# Substitutions in a minibinder against an amino acid ABC transporter ATP-binding protein

Target, the amino acid ABC transporter ATP-binding protein: MSMISVQNVSKKFGSREILKGLSFDVEENEFVALVGPSGSGKSTLLNMIGLLDNIDSGKILINGKVLPKVNSRSAVNYRKNVINYLFQSNALISTASVKDNLMLAMTFTEFSKDEKEKKIKETLRFVGLENRLNSKVNELSGGEQQRIAIVRAILKPGDIILADEPTGSLDPDMAQKSFDLIRSLRDQFGKTILIVTHNLDHAKQCDRIVSLKSAYLI

Starting binder, 93 residues: SLEERARELAKNILQAAEENNMVFAVYNAQKLADLLGYVKNPQEAIEKIQKAFDEMEKEGDLEKLIRKVMEVLEKDYGIPKEILEEVLEEVRQ

A model of the two together, with the target as the first chain:
Amino acid sequence: MSMISVQNVSKKFGSREILKGLSFDVEENEFVALVGPSGSGKSTLLNMIGLLDNIDSGKILINGKVLPKVNSRSAVNYRKNVINYLFQSNALISTASVKDNLMLAMTFTEFSKDEKEKKIKETLRFVGLENRLNSKVNELSGGEQQRIAIVRAILKPGDIILADEPTGSLDPDMAQKSFDLIRSLRDQFGKTILIVTHNLDHAKQCDRIVSLKSAYLI
Amino acid sequence: SLEERARELAKNILQAAEENNMVFAVYNAQKLADLLGYVKNPQEAIEKIQKAFDEMEKEGDLEKLIRKVMEVLEKDYGIPKEILEEVLEEVRQ
């Protein structure tokens, strides 16, 4: 039933409790926003769901299975085949071409080199950047680079998209265009999306909002 | 402790290299630089890691990728070689 289930999850950094007994679910094909004040643990929670950090107590389930420890061999399959990440820092290789960057995303697919190139071109056409295939990433605007990161999330295997302020570095017009493309990952590619954002207008455009409170502000 | 957290992040970076996952590697490398606070040029270290992944995609040499990532962790992040060898062994169990 739920694609992601967070059950009584707590996390501390030293004596500072970031999350205290948090529970919520995300359904398959749902686009959910996580909102809350700075320091409320939004990014930390996203990292724990994404197997980038361990929880202290509770459990997180993906597709009904309890998530393993970050450094376990079973976690590798989740990062390869289940989970995609969209970060404000897009993690593209600035001195490599768009094509080279996107081929890396397809490393774990079963496609031949020719099939990968065809899919890369088709997906670049979808976002209006086919003419940038052979450009180096450092020749692209920030908005274009973010679109390439979104293309990477389409091409890489995985039905869960974890997005941490994915438009936070963009001007308002580009931020809206990138947000619309991220929403299309749910609408056209069947993805389940959990997004951390401070943009309340974008949060209201999601299927649902989950609000976090700082544990020590109240 | 700081040492335990740094070791865990280094393990994540080597795990990312072992699974050929550049995004996971870069994310953890950024967190490690933030945690340590003494990395002189974190962006340059990240670029070295990224270039190692680009070479892996073109050449298919996983051991070269691992060696280059370990070199960055030792030289740019200051993680002792002995610790990195222990961590790599744990990753490969």
């Amino acid at each position: 039933m739920s694609m992601i289930s967070v059950q009584n999850v707590s996390k501390k950094f030293g004596s500072r409790e970031i999350l205290k007994g948090l529970s919520f679910d995300v359904e398959e094909n749902e686009f959910v926003a996580l909102v809350g004040p700075s320091g409320s643990g939004k990014s930390t929670l996203l990292n724990m769901i994404g197997l980038l950090d361990n929880i202290d107590s509770g459990k997180i389930l993906i597709n009904g299975k309890v998530l393993p420890k970050v450094n376990s061999r079973s976690a590798v399959n989740y990062r390869k085949n289940v989970i995609n990440y969209l970060f404000q820092s897009n993690a593209l290789i600035s001195t490599a071409s768009v094509k080279d960057n996107l081929m890396l995303a397809m490393t774990f697919t079963e496609f031949s080199k020719d099939e990968k190139e065809k899919k890369i071109k088709e997906t670049l056409r979808f976002v209006g950047l086919e003419n940038r295939l052979n450009s180096k990433v450092n020749e692209l605007s920030g908005g274009e680079q973010q679109r390439i990161a979104i293309v990477r999330a389409i091409l890489k295997p995985g039905d869960i998209i974890l997005a941490d302020e994915p438009t936070g570095s963009l001007d308002p017009d580009m931020a809206q265009k990138s947000f619309d493309l991220i929403r299309s990952l749910r609408d056209q590619f069947g993805k389940t999306i959990l997004i951390v954002t401070h943009n309340l207008d974008h949060a209201k455009q999601c299927d649902r909002i989950v609000s976090l409170k700082s544990a020590y502000l109240i | 402790s700081l040492e335990e957290r740094a070791r865990e992040l280094a393990k994540n970076i080597l795990q990312a290299a072992e699974e050929n996952n550049m995004v996971f590697a870069v994310y953890n490398a950024q967190k490690l630089a933030d945690l340590l606070g003494y990395v002189k040029n974190p962006q340059e270290a990240i670029e070295k890691i990224q270039k190692a992944f680009d070479e892996m995609e073109k050449e298919g040499d996983l051991e070269k990728l691992i060696r280059k990532v370990m070199e960055v962790l030792e030289k740019d992040y200051g993680i002792p070689k002995e610790i990195l060898e222990e961590v790599l062994e744990e990753v490969r169990q």

The site mixed charged and nonpolar surfaces. Binder helix 1 lay beside target Asn71, Val76 and Arg79, helix 2 covered the area around target Leu52, Asp53 and Phe87, and helix 3 faced target Ile93, Asp100 and Leu104. All structures were modeled, and the changes in binding are estimates that no experiment has checked. Each round made substitutions in the best binder so far, called the incumbent.

## Round 1: Asp54 to leucine

Leucine in place of Asp54 was predicted to improve binding greatly. On helix 3, the aspartate had sat close to target Asp100, bringing like charges together. Leucine instead rested against target Ile93, Asp100 and Leu104, so the gain probably came from relieving repulsion and covering nonpolar surface. Helix 2 also adjusted: binder Phe24 reached target Val70, and binder Tyr27 traded target Asn47 and Leu52 for Tyr85. This variant became the incumbent.

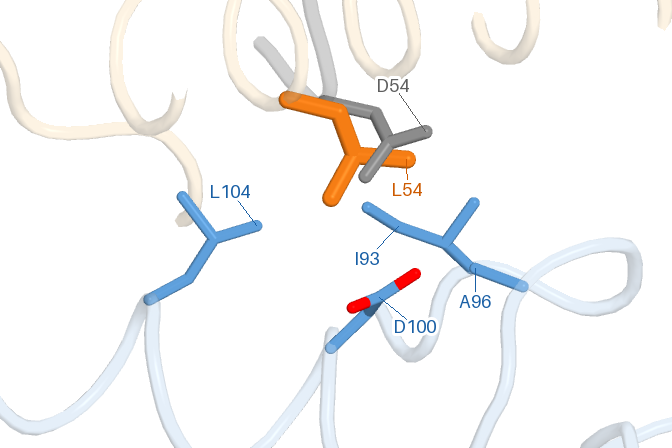
Leucine (orange) in place of Asp54 (gray), with target Ile93, Ala96, Asp100 and Leu104 in blue. The close-ups each come from a single predicted structure, whose polar contacts are dashed; the text goes by what most predictions agree on, which may be fewer bonds.

## Round 2: Tyr27 to aspartate, Lys31 to methionine

With aspartate in place of Tyr27 and methionine in place of Lys31, computed binding fell sharply. The tyrosine had touched target Tyr85, Phe87 and Ala91 and hydrogen-bonded to the Ser89 backbone, whereas aspartate lay against target Leu52 and Phe87. Methionine touched target Leu52 but lacked the lysine's hydrogen bond to that residue's backbone and its salt bridge to target Asp53. Putting a carboxylate among nonpolar groups was plausibly costly, although the two substitutions were not separated. Neither was kept.

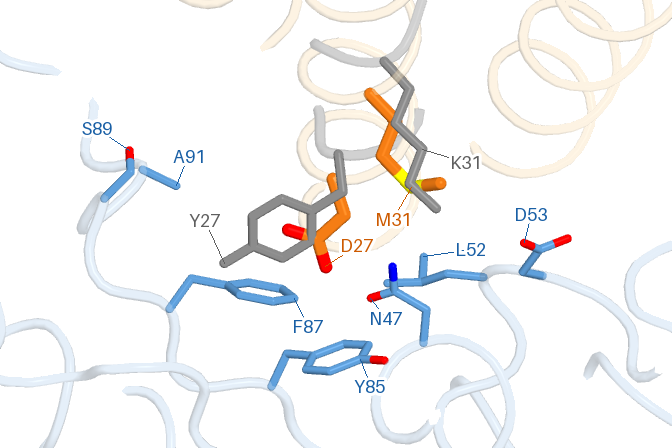
Aspartate in place of Tyr27 and methionine in place of Lys31, near target Leu52, Asp53, Tyr85 and Phe87.

## Round 3: Asn21 to aspartate, Lys51 to leucine

Aspartate in place of Asn21, together with leucine in place of Lys51, ranked higher. In the loop after helix 1, the asparagine had leaned on target Phe108; aspartate met target Val76 and formed a salt bridge with Arg79. The lysine had only grazed target Thr95, while leucine settled against target Ile93.

The binder also shifted on the site. Its Glu19 lost a salt bridge to target Arg79 but gained a backbone hydrogen bond to target Lys80, and its Gln15 bonded to the backbone of target Asn71. The new charge pair, the nonpolar contact or the shift could each have helped. Both substitutions joined Leu54 in the incumbent.

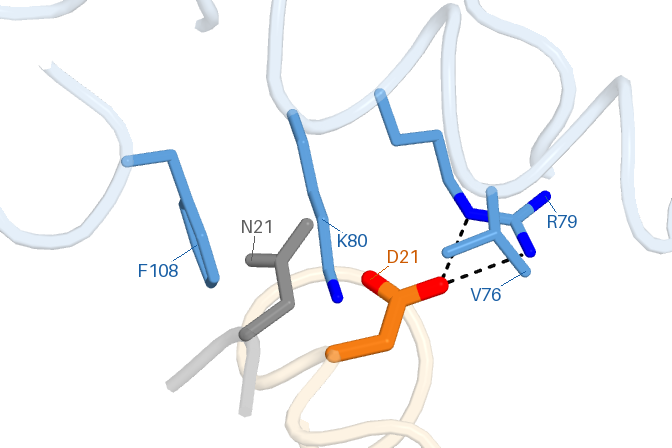
Aspartate in place of Asn21, with target Val76, Arg79, Lys80 and Phe108.

## Round 4: Val23 to methionine

Methionine in place of Val23 left computed binding about level. Valine had touched target Tyr85, and the longer side chain also reached target Leu52 and Phe87. The contacts did not explain why this wider reach brought no benefit. The incumbent kept valine.

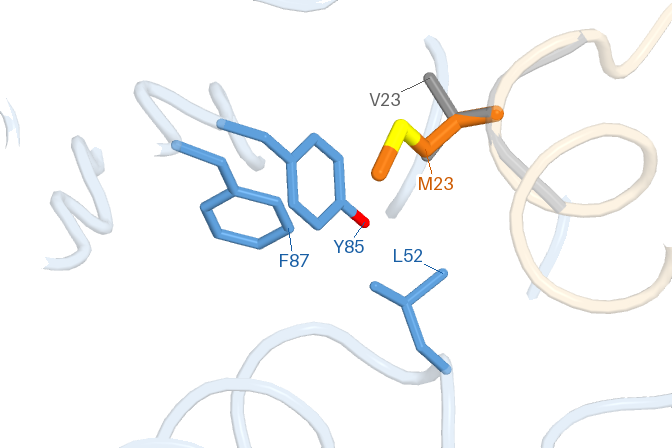
Methionine in place of Val23, beside target Leu52, Tyr85 and Phe87.

## Round 5: Glu47 to threonine, Gln50 to methionine

Threonine in place of Glu47 and methionine in place of Gln50 ranked alongside the incumbent. The glutamate had lain against target Ile93 and Thr95, hydrogen-bonding to the side chains and backbones of Ser94 and Thr95. Threonine scarcely reached target Thr95. Methionine preserved the glutamine's contact with target Ile93 but not its bond to the Ala91 backbone. These hydrogen bonds may have offered little over bonds to water. The pair was set aside.

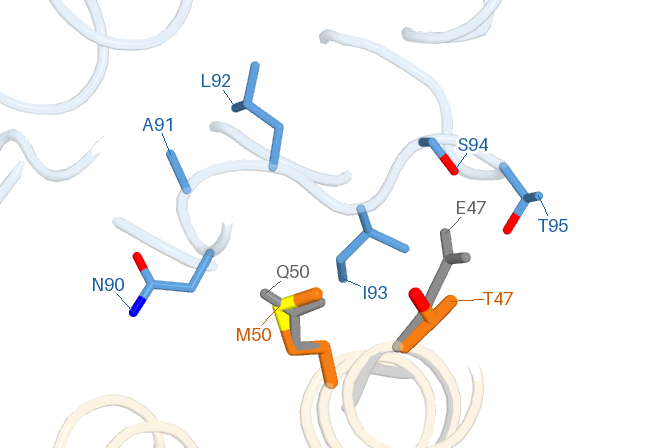
Threonine in place of Glu47 and methionine in place of Gln50, along target Asn90 through Thr95.

## Round 6: Lys31 to arginine, Glu47 to aspartate

Little change in binding was predicted for arginine in place of Lys31 with aspartate in place of Glu47. Neither new residue held a lasting contact, so the salt bridge to target Asp53 and the bonds to target Ser94 and Thr95 disappeared. This suggested that those polar links were dispensable. The incumbent stood.

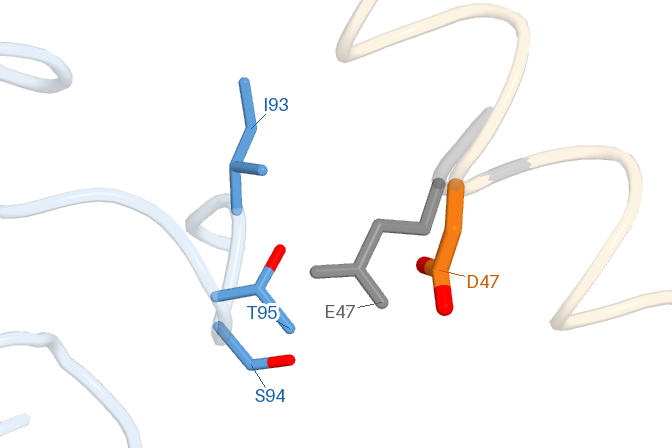
Aspartate in place of Glu47, with target Ile93, Ser94 and Thr95.

## Round 7: Phe24 to lysine, Phe53 to leucine

The variant with lysine in place of Phe24 and leucine in place of Phe53 was expected to be a much weaker binder. The Phe24 ring had nestled among target Leu52, Val70 and Arg79. Lysine hydrogen-bonded to target Asn71, but left the two nonpolar residues and brought a positive charge near Arg79. Binder position 53 only skimmed target Leu104 with either residue. Lys24 was thus the likelier cause, though an effect of Leu53 on the fold could not be excluded. Both were discarded.

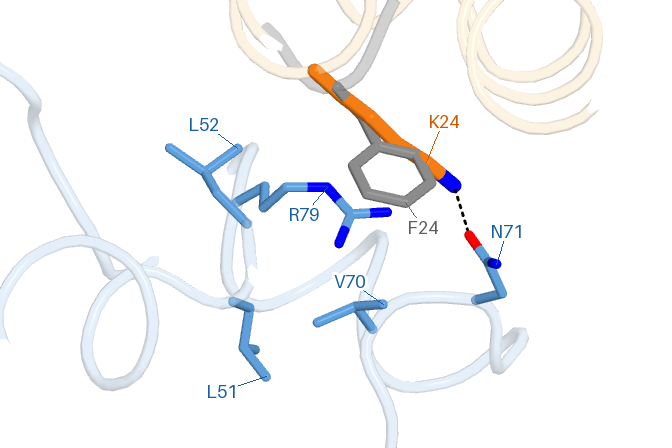
Lysine in place of Phe24, among target Leu52, Val70, Asn71 and Arg79.

## Round 8: Glu19 to aspartate, Glu57 to glutamine

Aspartate in place of Glu19 and glutamine in place of Glu57 hardly moved the ranking. The shorter acid still touched target Val76, and its backbone still bonded to target Lys80. Glutamine stayed on target Leu104 while exchanging Met103 for Thr107. Binder Gln15 lost its bond to target Asn71, but most contacts survived these conservative changes. Neither was adopted.

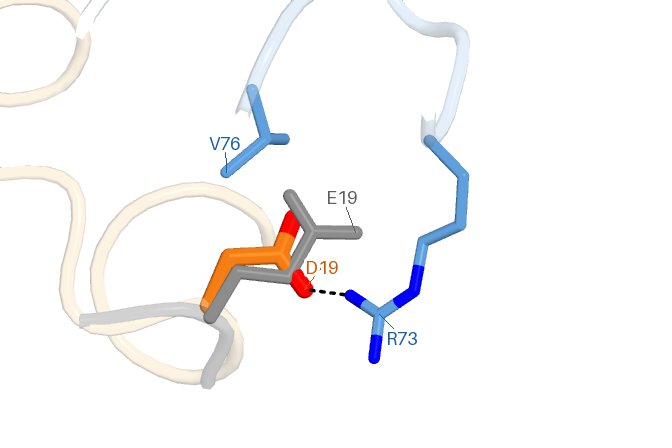
Aspartate in place of Glu19, near target Arg73 and Val76.

## Round 9: Glu47 to threonine

On its own, threonine in place of Glu47 left predicted binding essentially unchanged. It merely brushed target Ile93 and Thr95, without the glutamate's hydrogen bonds, and binder Leu54 lost touch with target Leu104. This was more direct evidence that the network around Glu47 added little. The incumbent was retained.

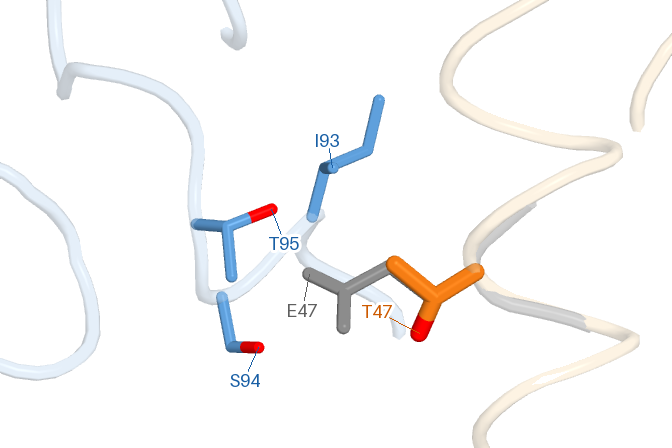
Threonine in place of Glu47, beside target Ile93, Ser94 and Thr95.

## Round 10: Asn12 to tyrosine

Tyrosine in place of Asn12 ranked about even with the incumbent. The asparagine had hydrogen-bonded to target Asn71, and the tyrosine leaned against that residue instead. The two kinds of contact appeared to be of similar worth, and asparagine stayed.

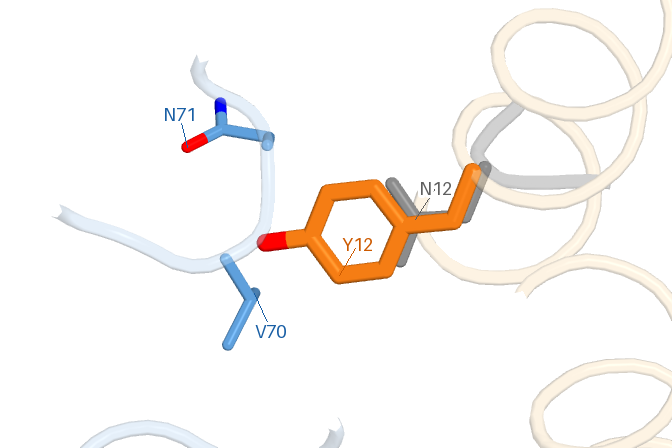
Tyrosine in place of Asn12, with target Val70 and Asn71.

## Round 11: Tyr27 to tryptophan

Computed binding held steady with tryptophan in place of Tyr27. In the incumbent, tyrosine lay against target Asn47, Leu52 and Asp53 and hydrogen-bonded to Asp53. Tryptophan kept the first two contacts and bonded to the Leu52 backbone. The site seemed to accommodate a larger ring without rewarding it, so tyrosine remained.

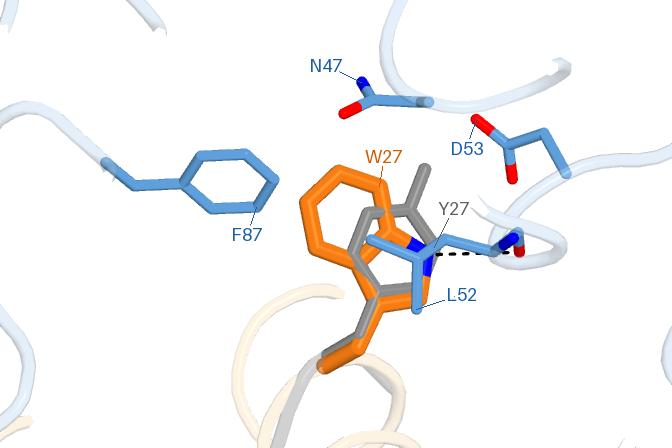
Tryptophan in place of Tyr27, near target Asn47, Leu52, Asp53 and Phe87.

## Round 12: Asn12 to glutamate, Phe24 to tryptophan

Glutamate in place of Asn12, paired with tryptophan in place of Phe24, was predicted to bind much like the incumbent. Tryptophan met the same target residues as phenylalanine: Leu52, Val70 and Arg79. Binder positions 12 and 15 lost their hydrogen bonds to target Asn71, and binder Tyr27 no longer rested on target Asn47 or Asp53. Another aromatic at position 24 appeared acceptable, but the pair was not carried forward.

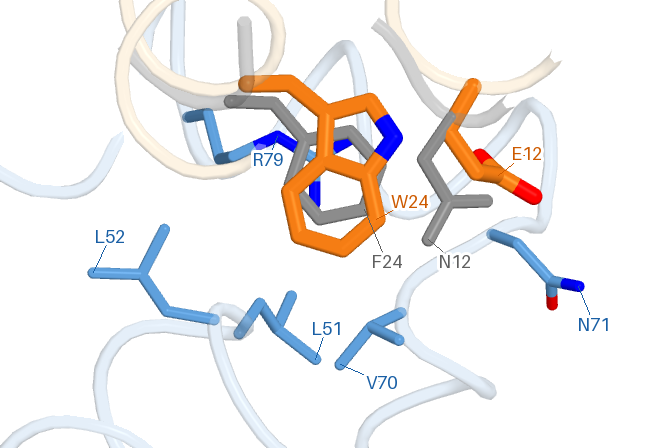
Tryptophan in place of Phe24 and glutamate in place of Asn12, with target Leu52, Val70, Asn71 and Arg79.

## Round 13: Tyr27 to phenylalanine

Phenylalanine in place of Tyr27 made no appreciable difference to the ranking. The ring stayed against target Asn47 and Leu52 but, lacking a hydroxyl, lost the link to target Asp53. The ring therefore seemed to matter more than the hydrogen bond. The incumbent was unchanged.

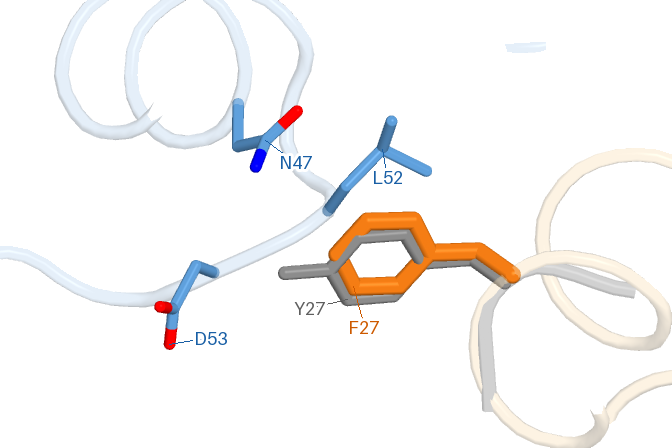
Phenylalanine in place of Tyr27, beside target Asn47, Leu52 and Asp53.

## Round 14: Met22 to valine, Lys31 to leucine

With valine in place of Met22 and leucine in place of Lys31, expected binding stayed about the same. Neither engaged the target consistently, ending the methionine's contact with target Leu104 and the lysine's salt bridge to target Asp53. Binder Leu54 and Tyr27 also eased away from Leu104 and Asp53, respectively. These contacts apparently contributed little. Neither substitution was kept.

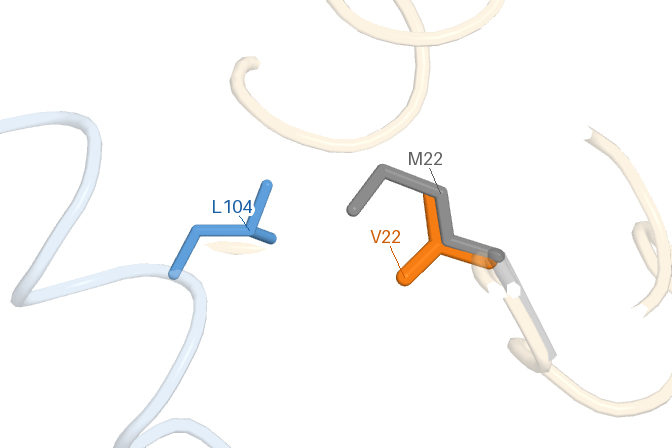
Valine in place of Met22, with target Leu104.

## Round 15: Asn20 to isoleucine

Isoleucine in place of Asn20 was predicted to be roughly neutral. Both residues rested on target Phe108 from the binder's loop, and making that contact more hydrophobic brought no evident advantage. Asparagine was retained.

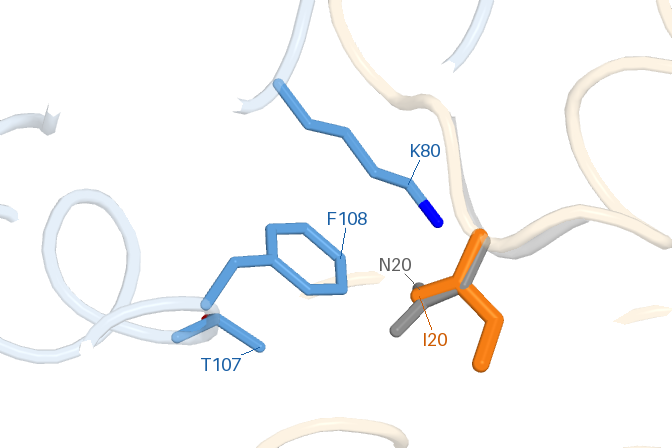
Isoleucine in place of Asn20, near target Lys80, Thr107 and Phe108.

## Round 16: Glu19 to glutamine, Leu54 to isoleucine

Glutamine in place of Glu19 and isoleucine in place of Leu54 ranked level with the incumbent, which stayed. Glutamine preserved the contacts with target Val76 and Lys80, suggesting that they needed no charge. Isoleucine remained against target Asp100 and touched Ile93 rather than Leu104, while binder Glu47 came off Ile93. A similarly sized aliphatic residue seemed to serve equally well at position 54.

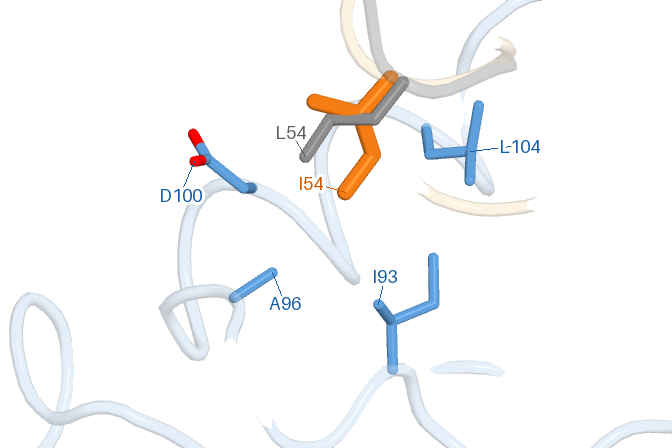
Isoleucine in place of Leu54, among target Ile93, Ala96, Asp100 and Leu104.

## Round 17: Asn12 to glutamate

Glutamate in place of Asn12, this time alone, had little effect on computed binding. It made only glancing contact with target Asn71, and the hydrogen bonds from binder positions 12 and 15 were again lost. This implied that they carried little weight. The incumbent kept asparagine.

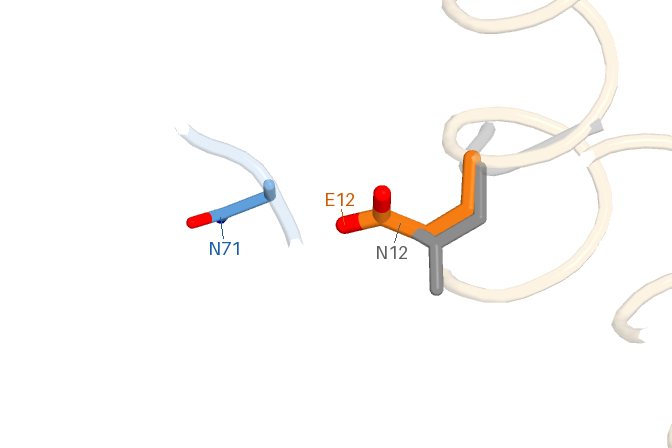
Glutamate in place of Asn12, beside target Asn71.

## Round 18: Phe24 to leucine, Leu54 to phenylalanine

Leucine in place of Phe24 with phenylalanine in place of Leu54 was predicted to impair binding. Leucine still reached target Leu52, Val70 and Arg79, while phenylalanine touched target Asp100 but no longer Leu104. Binder Lys58 lost its salt bridge to target Asp100, and binder Asp21 moved from target Val76 to lie against Arg79. Too little bulk at position 24, too much at 54, or both could have been responsible. The pair was rejected.

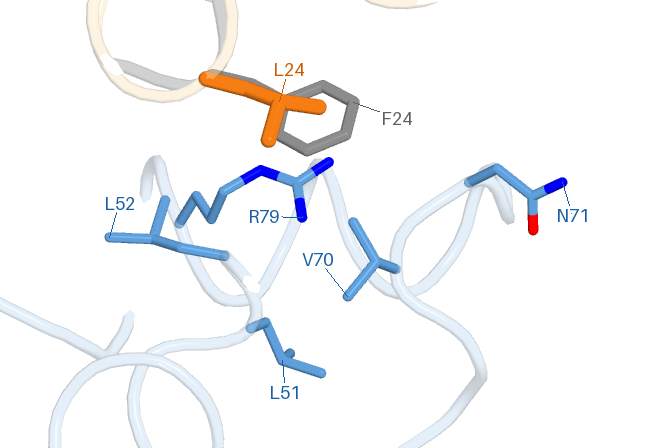
Leucine in place of Phe24, with target Leu52, Val70, Asn71 and Arg79.

## The final design

The best design came from round 3, with aspartate in place of Asn21 and leucine in place of both Lys51 and Asp54. It ranked far higher than the start, and its interface was predicted with confidence.

Final binder: SLEERARELAKNILQAAEENDMVFAVYNAQKLADLLGYVKNPQEAIEKIQLAFLEMEKEGDLEKLIRKVMEVLEKDYGIPKEILEEVLEEVRQ

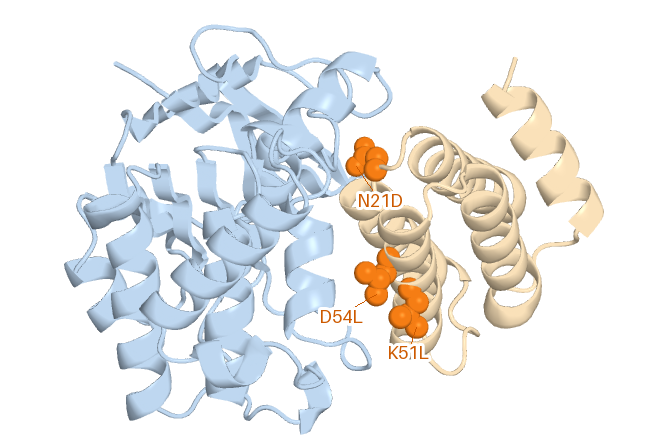
The final complex, with the target pale blue, the binder pale orange and the substituted side chains as orange spheres.

## What the predictions favored

The clearest preference was for a medium-sized aliphatic residue, leucine or isoleucine, at binder position 54, facing the patch formed by target Ile93, Asp100 and Leu104. Binder Asp21 near target Arg79 and binder Leu51 on target Ile93 were favored as a pair. Around target Leu52, the highest-ranking designs had aromatic residues on helix 2: phenylalanine or tryptophan at position 24, and either of those or tyrosine at 27. Polar contacts from binder positions 12, 31 and 47 could be lost at little predicted cost, and extra nonpolar bulk at 20 or 23 gained nothing evident.

The predictions argued against an acid at binder position 54, beside target Asp100. On the less certain evidence of paired substitutions, they also disfavored a positive charge at 24 near target Arg79, a small acid instead of the ring at 27, and leucine at 24 combined with phenylalanine at 54.